The site on this HTH deoR-type domain-containing protein poses a mixed chemical problem. Nonpolar side chains from a helix and neighboring strands lie beside arginines and exposed backbone, so an antibody Fv meets greasy, charged and hydrogen-bonding surfaces close together.

Target sequence: MRPNERRRKILELMNLRRYDTMQHLAEEFGVSRMTIYRDFLTLAEEYPFIHTIGRSGGVSLPDGYYLSRKYLSPDQADAIRRNLNNVTAQDREIFQSILNDFAWSE

Starting Fv: VH: EVQLVQSGAEVKKPGSSVKVSCKASGYTFTYHAISWVRQAPGQGLEWMGEIDPLRDAAYYAQKFQGRVTITADESTSTAYMELSSLRSEDTAVYYCARQGDFLKPLDYWGQGTLVTVSS VL: NFMLTQPHSVSESPGKTVTISCTRSSGSDDEDLIQWYQQRPGSAPTTVIYRGNKRPSGVPDRFSGSIDSSSNSASLTISGLKTEDEADYYCQSYDDDFDDLVFGGGTKLTVL

A model of the two together, with the target as the first chain:
């Protein structure tokens, strides 16, 4: 799984779950706990995650904070990219803007 | 403007307890954990623990397990730290500090509360 | 548990550069987990570097941070020293399980 794809899934899961731990997410995605930590370092630049230090330490989104923006799934983004050369030059620019605005990139 | 305002200085006898308050304003109280850090005269900073007010969950440094209790009251946006069985070496300035953006701890600090333990 | 070791004091003249080290006794440093605080006399600490090398808004760019993984050490560098930089400086990290915040012992910077 690509890092941007994993981070988007983490963000969607956190929006639904409201709270989870680094360890549980690491097990679920099959990556190290440090990898999940770095994912949250990236996500925390844009989203108001709370990180609590301690034995049960984890991450949460604030009460009442919900994502308003939807992102393309990896399969949706890949389908668009595979077909960029099959559209007009004008439409290619528009599809590229959709990728730029709504796809996570590495 | 984010502010953390702590209760005033205290003089305590050995064996007693002290409870320091930290009133937060200028942000949504449940969005940030609050840490407690102490500093003995002429000494360095020592992390005591923290409270996650969203989950009402407190976490303590191993050195202070069993002697410190950290709580929060969402209705007053106030965190509290209580240290029991006071000794002279507990004489220190006690700070509350807000954990900032993810993995940027301690971005705003209270003014500090001097606790003096003497007989 | 681990310790973060800093030199007790450093001094240098205005306009010069100092580097304050922070060495971890066990486990590995990670630049994303290292913070630096400045404490002027009689004041609460303030953050000057977070996540190894990033500056909060309002901190001058003469403050910089770095990590040397081979020596398990982080560094705070202050260039163009000013008399107002005279303060105590603390590094901070997390234990390996991310359960505790740990501060270094502190470094007194004197600007002569």
């Amino acid at each position: 799984m690509r890092p941007n794809e994993r981070r988007r899934k983490i963000l969607e899961l956190m929006n639904l779950r409201r709270y989870d731990t680094m360890q549980h997410l690491a097990e679920e995605f099959g990556v190290s706990r440090m990898t999940i930590y770095r994912d949250f370092l990236t996500l925390a630049e844009e989203y108001p995650f709370i990180h609590t230090i301690g034995r049960s330490g984890g991450v949460s989104l604030p009460d009442g904070y919900y994502l308003s923006r939807k992102y393309l799934s990896p399969d949706q983004a890949d389908a668009i990219r595979r077909n960029l050369n099959n559209v007009t030059a004008q439409d290619r620019e528009i599809f590229q803007s959709i990728l730029n605005d709504f796809a996570w990139s590495e | 403007e984010v502010q953390l305002v702590q209760s005033g200085a205290e003089v305590k006898k050995p064996g007693s307890s002290v409870k320091v308050s930290c009133k937060a304003s200028g942000y949504t109280f449940t969005y940030h954990a609050i840490s407690w850090v102490r500093q003995a005269p002429g000494q360095g900073l020592e992390w005591m623990g923290e409270i996650d007010p969203l989950r009402d969950a407190a976490y303590y440094a191993q050195k202070f397990q069993g002697r410190v209790t950290i709580t929060a009251d969402e209705s007053t946006s106030t965190a509290y730290m209580e240290l029991s069985s006071l000794r002279s070496e507990d004489t220190a300035v006690y700070y509350c500090a807000r954990q900032g953006d993810f993995l940027k701890p301690l971005d705003y600090w209270g003014q500090g509360t001097l606790v003096t333990v003497s007989s | 548990n681990f310790m973060l070791t800093q030199p007790h004091s450093v001094s240098e003249s205005p306009g010069k550069t100092v580097t304050i080290s922070c060495t971890r006794s066990s486990g590995s440093d990670d630049e994303d987990l290292i913070q630096w605080y400045q404490q002027r006399p009689g004041s609460a600490p303030t953050t000057v570097i977070y996540r190894g090398n990033k500056r909060p808004s309002g901190v001058p760019d003469r403050f910089s941070g770095s990590i040397d993984s081979s020596s398990n050490s982080a560094s705070l560098t202050i260039s163009g020293l000013k008399t107002e930089d005279e303060a105590d400086y603390y590094c901070q990290s997390y234990d390996d399980d991310f359960d505790d915040l740990v501060f270094g012992g502190g470094t007194k910077l004197t600007v002569l």

All structures here are modeled, so read every effect on binding as a prediction, not a measurement. Numbering is sequential along each chain. Binder residues carry VH or VL, and residues without a chain label belong to the target.

## Mutant 1: VH 33

The swap is A to I at VH position 33, in CDR-H1, where alanine makes no steady target contact. The predicted effect on binding is unfavorable. No reliable pose emerges, so crowding by the branched side chain is only a possible explanation.

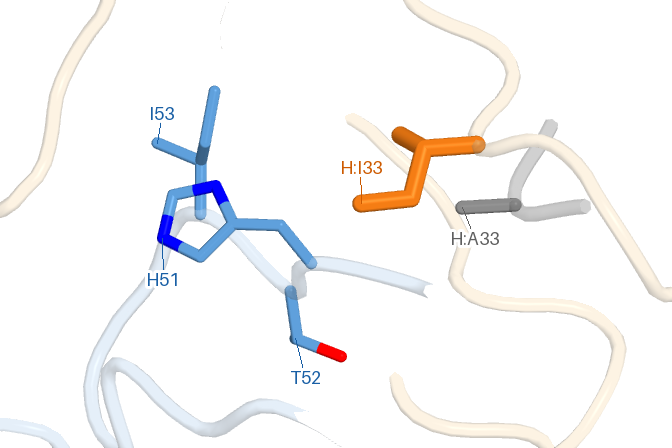
VH A to I at position 33 near H51, T52 and I53, with the old side chain gray, the new one orange and target residues blue. Dashes in these pictures mark polar contacts in a single prediction; some don't hold up in repeat predictions, and the text doesn't count them.

## Mutant 2: VH 33 and 103, VL 94

VH takes A to F at position 33 and L to V at 103, and VL takes Y to L at 94. The alanine has no steady partner, the leucine touches Y37, and the tyrosine touches I53. When these enter the baseline, predicted binding is greatly weakened. The complex cannot be modeled reliably, though bulk at VH 33 is again a suspect.

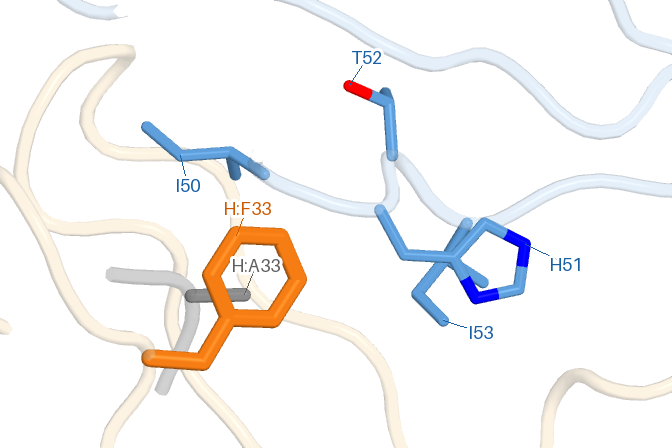
VH A to F at position 33, near I50 through I53.

## Mutant 3: VH 103, VL 96

The swaps are L to F at VH position 103, which rests on Y37, and D to M at VL position 96, which grazes R33. With both in place, the baseline is predicted to be outperformed, and this mutant replaces it. VH F103 meets L41, while VL M96 lies against R33 and M34 and makes a backbone hydrogen bond to R33. VL D99 takes over the R33 salt bridge from VL D97. Added nonpolar contact from either swap may explain the gain.

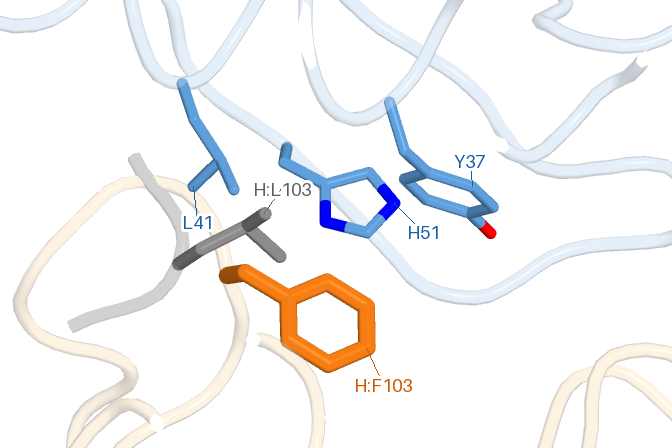
VH L to F at position 103, with Y37, L41 and H51.

## Mutant 4: VL 51, 94 and 96

VL takes R to I at position 51, Y to M at 94 and M to Y at 96. The old residues touch L41, I53, and the R33–M34 pair, respectively. The computed effect on binding is unfavorable. VL M94 and VL Y96 both reach Y37, but VL I51 only grazes L41, which also loses contact with VH F102 and VL D32. Poorer coverage of that leucine may contribute.

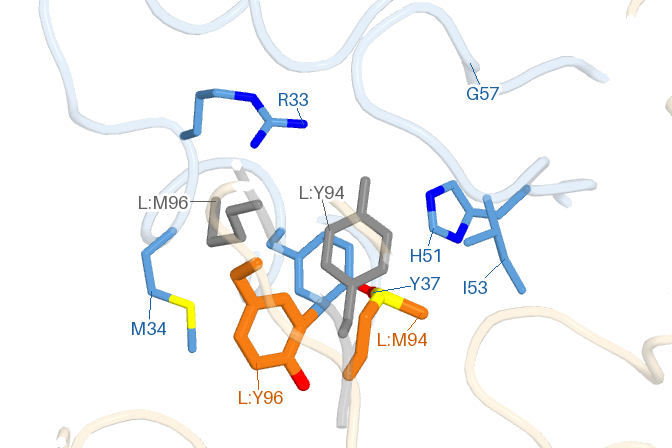
VL M to Y at position 96 and Y to M at 94, with R33, M34, Y37 and H51.

## Mutant 5: VH 54

The swap is L to K at VH position 54, a CDR-H2 residue lying against D63. When it is introduced, predicted binding is essentially unchanged, and the baseline stays. The lysine forms a salt bridge with D63, but VH E50 loses its hydrogen bond to the I53 backbone, perhaps canceling the benefit.

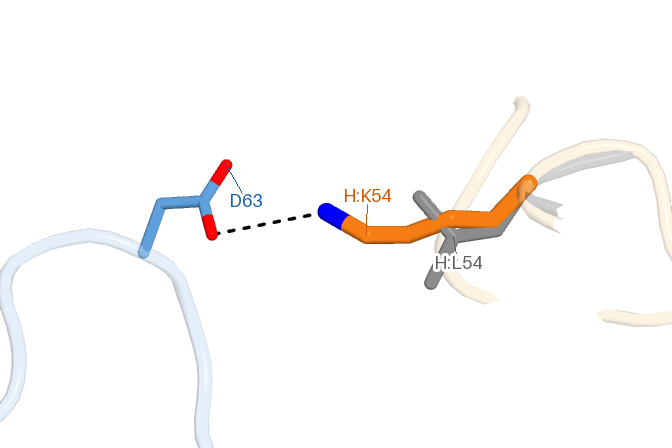
VH L to K at position 54 beside D63, with the old binder laid onto the new pose.

## Mutant 6: VH 55, VL 51

This mutant combines R to L at VH position 55, which touches Y19, with R to Y at VL position 51, which touches L41. If both go ahead, the baseline is expected to be much the better binder. No dependable pose is available to explain the loss or assign it to either swap.

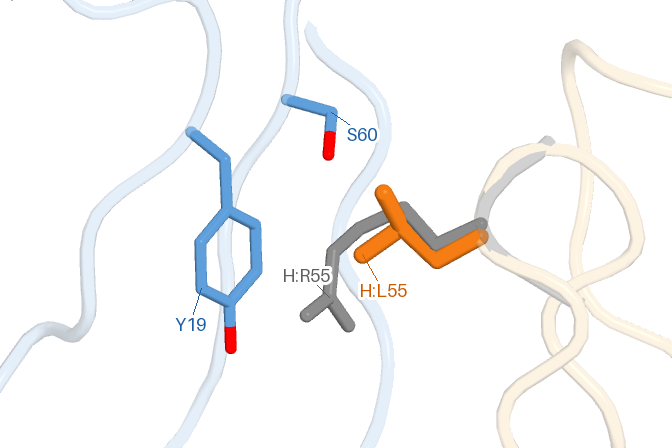
VH R to L at position 55 near Y19 and S60, with the mutant laid onto the baseline pose.

## Mutant 7: VH 101 and 103, VL 100

CDR-H3 takes D to L at VH position 101, which has no steady contact, and F to G at VH 103, which touches L41. VL takes D to E at position 100, which grazes I53. The predicted effect on binding is strongly favorable, making this the baseline.

VH L101 settles against P48 and I50, and VH F102 gains a backbone-to-backbone hydrogen bond with F49. VH G103 and VL E100 hardly reach the target. Leucine plausibly suits this nonpolar patch better than aspartate, and glycine may let the loop settle, but no swap is tested alone.

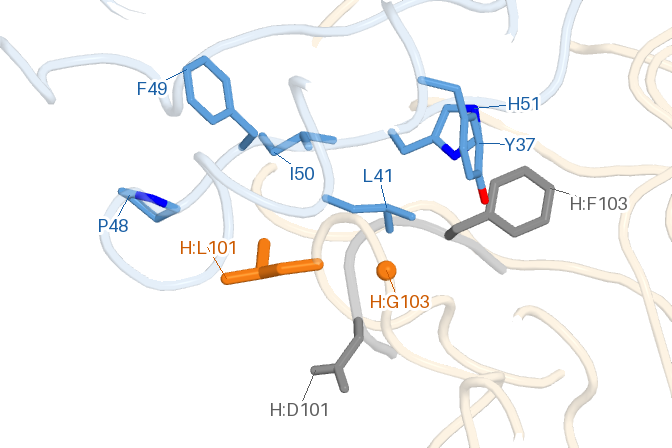
VH F to G at position 103 and D to L at 101, with L41, P48, F49 and I50.

## Mutant 8: VH 102

The swap is F to L at VH position 102, whose ring sits among M22, Y37, F40, L41, A44, F49, H51 and V59. On its introduction, modeled binding is about the same, and the baseline keeps phenylalanine. Leucine gives up M22 and Y37 but retains the rest of the pocket and the F49 backbone bond, suggesting that aromaticity is optional.

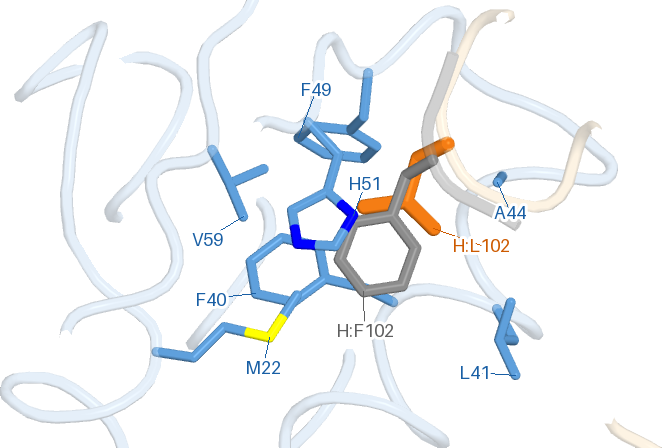
VH F to L at position 102 among F40, L41, F49 and V59, with the old binder laid onto the new pose.

## Mutant 9: VL 29

The swap is D to I at VL position 29, in CDR-L1, where aspartate makes a backbone hydrogen bond to R38. With this change, the baseline is predicted to be outperformed, and the swap is carried forward. Isoleucine has no steady target contact, so the benefit is probably indirect. VL D30 regains a salt bridge with R38, VL D32 returns to L41, and VH E50 hydrogen-bonds to the G54 backbone.

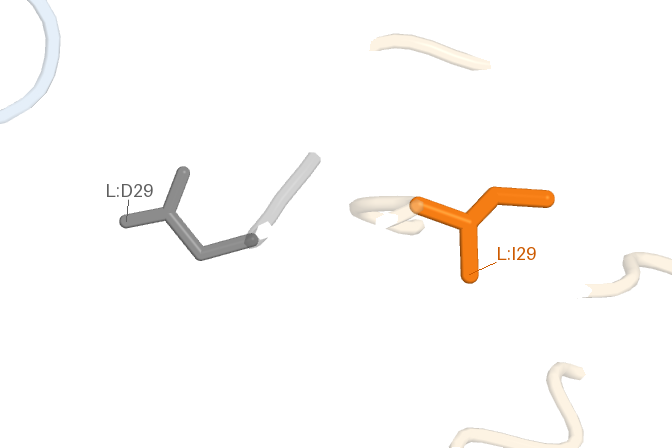
VL D to I at position 29, with the old binder laid onto the new pose and no target residue close enough to draw.

## Mutant 10: VH 52 and 54, VL 32

VH takes D to L at position 52, which touches T52, and L to D at 54, which skims I50, S60, L61 and D63. VL takes D to L at position 32, which touches L41. The computed effect on binding is unfavorable. The pose shifts, and VH L52 adds I50, but VH D54 and VL L32 have no steady contacts. The VL D30 salt bridge also breaks. Repulsion between VH D54 and D63 may contribute.

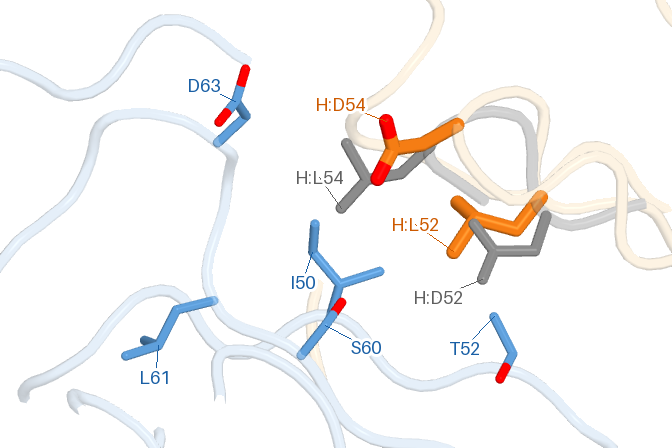
VH D to L at position 52 and L to D at 54, with I50, T52 and D63.

## Mutant 11: VL 33 and 94

VL takes L to I at position 33, which touches M34 and Y37, and Y to I at 94, which hydrogen-bonds to R33 and contacts Y37, H51 and I53. When both are introduced, predicted binding is essentially unchanged, and neither is kept. Both isoleucines touch Y37, and VL I94 retains I53, so the lost contacts appear dispensable.

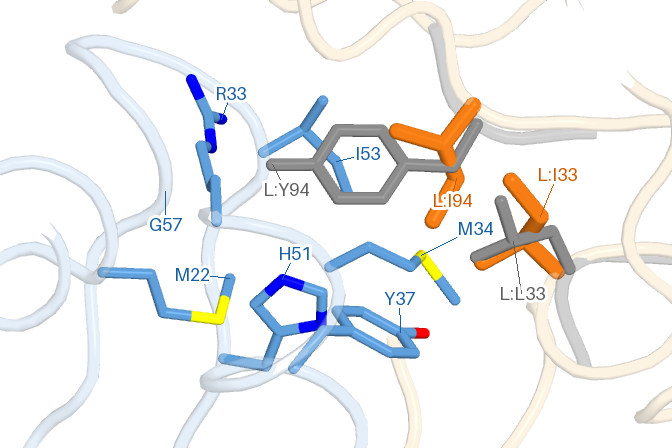
VL Y to I at position 94 and L to I at 33, with R33, M34, Y37 and I53.

## Mutant 12: VH 101 and 103

VH takes L to S at position 101, which covers P48 and I50, and G to R at 103, which skims L41. If these go ahead, the baseline is expected to bind far better than the mutant. Serine makes no steady contact, arginine only brushes Y37, and VH F102 stops packing against F49. Uncovering the nonpolar patch and crowding the loop are both plausible causes.

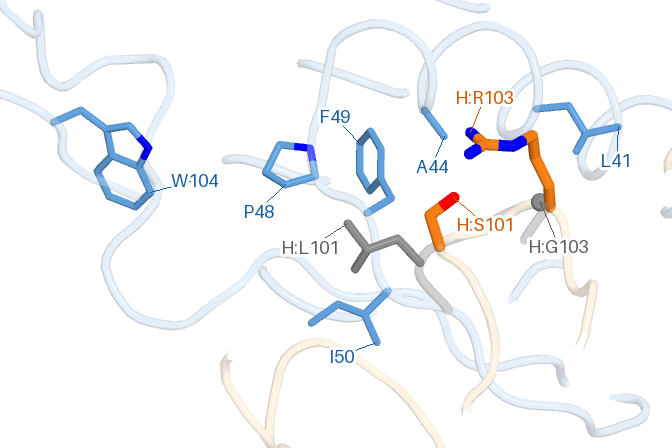
VH L to S at position 101 and G to R at 103, with L41, P48, F49 and I50.

## Mutant 13: VH 31, 55 and 102

VH takes Y to W at position 31, R to L at 55 and F to E at 102. The old residues contact P62, Y19 and the nonpolar pocket, respectively. The predicted effect on binding is strongly unfavorable. VH W31 and VH L55 keep those partners, whereas VH E102 merely grazes A44. The cost of burying a carboxylate makes glutamate the likeliest cause, though it is not isolated.

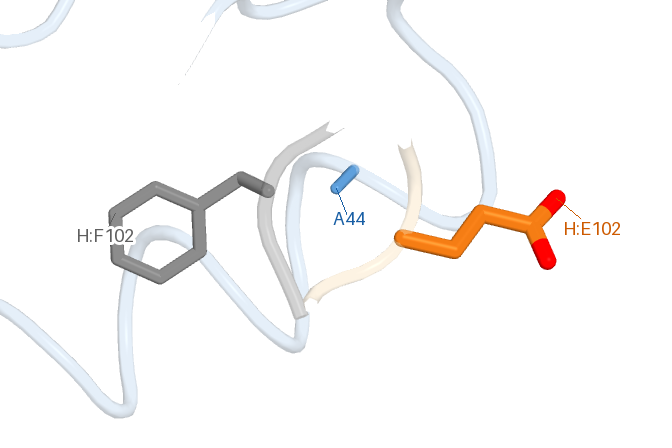
VH F to E at position 102 near A44, with the old binder laid onto the new pose.

## Mutant 14: VH 101, VL 32

The swaps are L to M at VH position 101, over P48 and I50, and D to W at VL position 32, against L41. When they enter the baseline, modeled binding is greatly weakened. Methionine keeps both partners, tryptophan adds R38, and VL Y94 loses its R33 hydrogen bond. These contacts do not explain so large a drop, although removing an acid near R38 could matter.

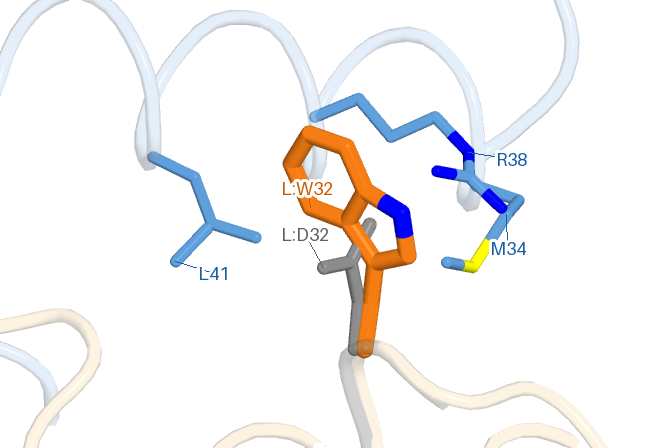
VL D to W at position 32, with M34, R38 and L41.

## Mutant 15: VH 99 and 101

VH takes Q to R at position 99, which brushes H51 and I53, and L to P at 101, which covers P48 and I50. If both are made, the baseline remains the better predicted binder. Arginine hydrogen-bonds to H51 and lies against I53, but proline only grazes F49. Losing the leucine's packing probably outweighs the new bonds.

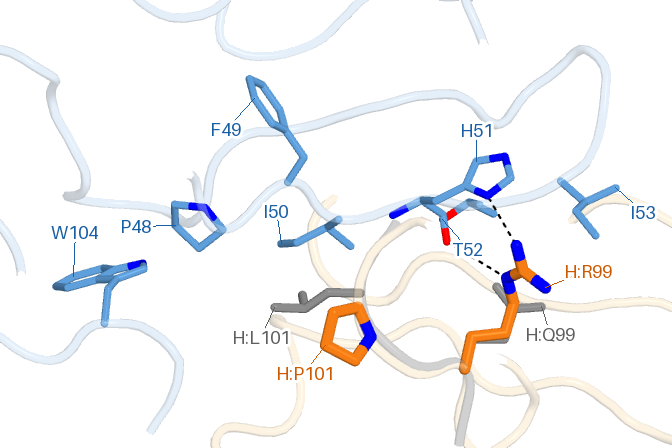
VH Q to R at position 99 and L to P at 101, along P48 through I53.

## Mutant 16: VH 59, VL 94

The swaps are Y to F at VH position 59, against G54 and R55, and Y to T at VL position 94, which contacts R33, Y37, H51 and I53. The computed effect on binding is roughly null, so the baseline stands. Phenylalanine keeps both partners, suggesting the hydroxyl matters little. Threonine retains only I53, while a salt bridge from VL D97 to R33 may compensate.

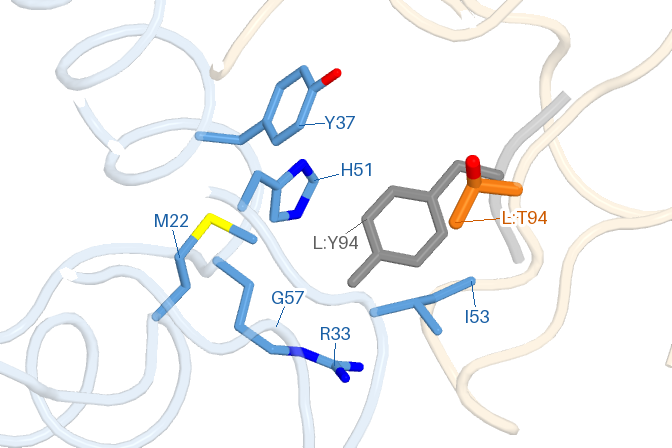
VL Y to T at position 94, with R33, Y37, H51 and I53.

## Mutant 17: VL 94 and 101

CDR-L3 takes Y to A at VL position 94, which spans R33, Y37, H51 and I53, and L to M at VL 101, which touches I53. When these are introduced, predicted binding stays about level, and the baseline is retained. Methionine keeps I53 and alanine has no steady contact, implying that the tyrosine contributes less than its contacts suggest.

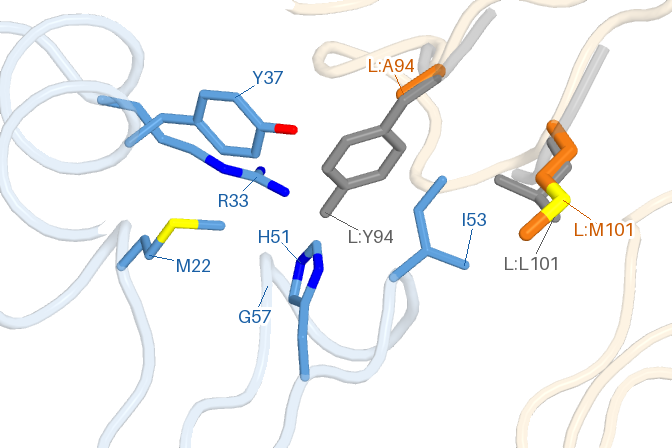
VL Y to A at position 94 and L to M at 101, with R33, Y37 and I53.

## Mutant 18: VH 52, 99 and 101

VH takes D to F at position 52, Q to D at 99 and L to S at 101. The aspartate touches T52, the glutamine skims H51 and I53, and the leucine covers P48 and I50. If these go ahead, the baseline is expected to be the better binder. VH F52 adds I50 and S60, VH D99 grazes I53, and VH S101 hydrogen-bonds to the H51 backbone. However, the leucine's packing is gone and VH F102 loses M22 and L41, which probably costs more.

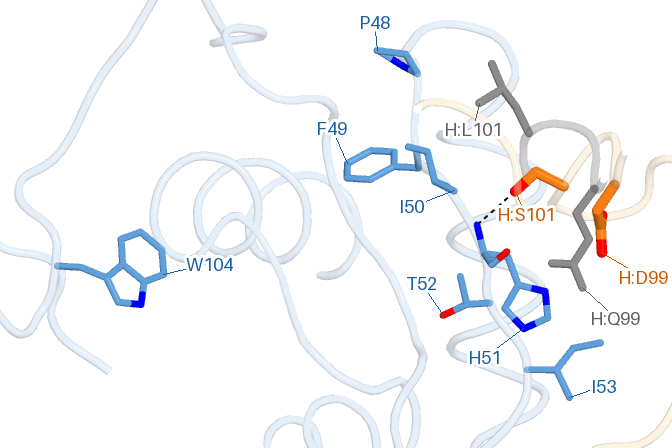
VH L to S at position 101 and Q to D at 99, along P48 through I53.

## Overall best and target preferences

The best design is mutant 9, predicted to bind far better than the start. Relative to the start, VH carries D to L at position 101 and L to G at 103. VL carries D to I at position 29, D to M at 96 and D to E at 100.

Its sequence: VH: EVQLVQSGAEVKKPGSSVKVSCKASGYTFTYHAISWVRQAPGQGLEWMGEIDPLRDAAYYAQKFQGRVTITADESTSTAYMELSSLRSEDTAVYYCARQGLFGKPLDYWGQGTLVTVSS VL: NFMLTQPHSVSESPGKTVTISCTRSSGSIDEDLIQWYQQRPGSAPTTVIYRGNKRPSGVPDRFSGSIDSSSNSASLTISGLKTEDEADYYCQSYDMDFDELVFGGGTKLTVL

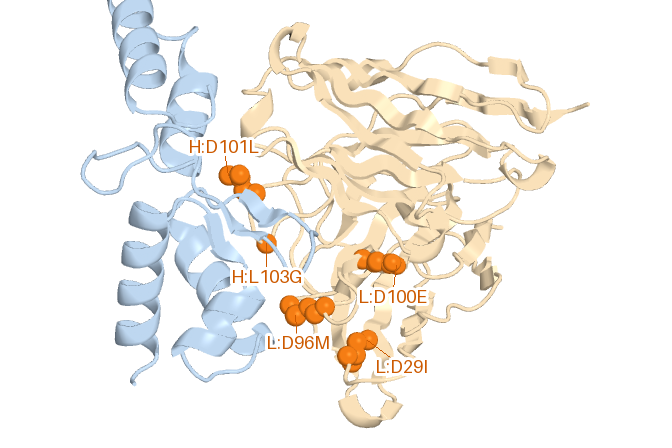
The whole final complex, with the target pale blue, the binder pale orange and side chains that differ from the start as orange spheres.

The predictions favor a nonpolar CDR-H3 tip: leucine at VH 101 over P48 and I50, and phenylalanine or leucine at VH 102 in the pocket, its backbone bonded to F49. Glycine at VH 103 and methionine at VL 96, against M34 and Y37, belong to favorable combinations, though their separate contributions are unknown. Isoleucine is favored over aspartate at VL 29, apparently indirectly.

Around this core, the favored design pairs acids with polar partners: VL D30 with R38, VL D99 with R33, and VH E50 with the I53 and G54 backbone. VL 94 can accept smaller residues, and VH 59 accepts phenylalanine.

The predictions argue against bulk at VH 33. On the less certain evidence of combined swaps, they also disfavor serine or proline at VH 101, an acid at VH 102, arginine at VH 103, and hydrophobic replacements for VL D32 or VL R51.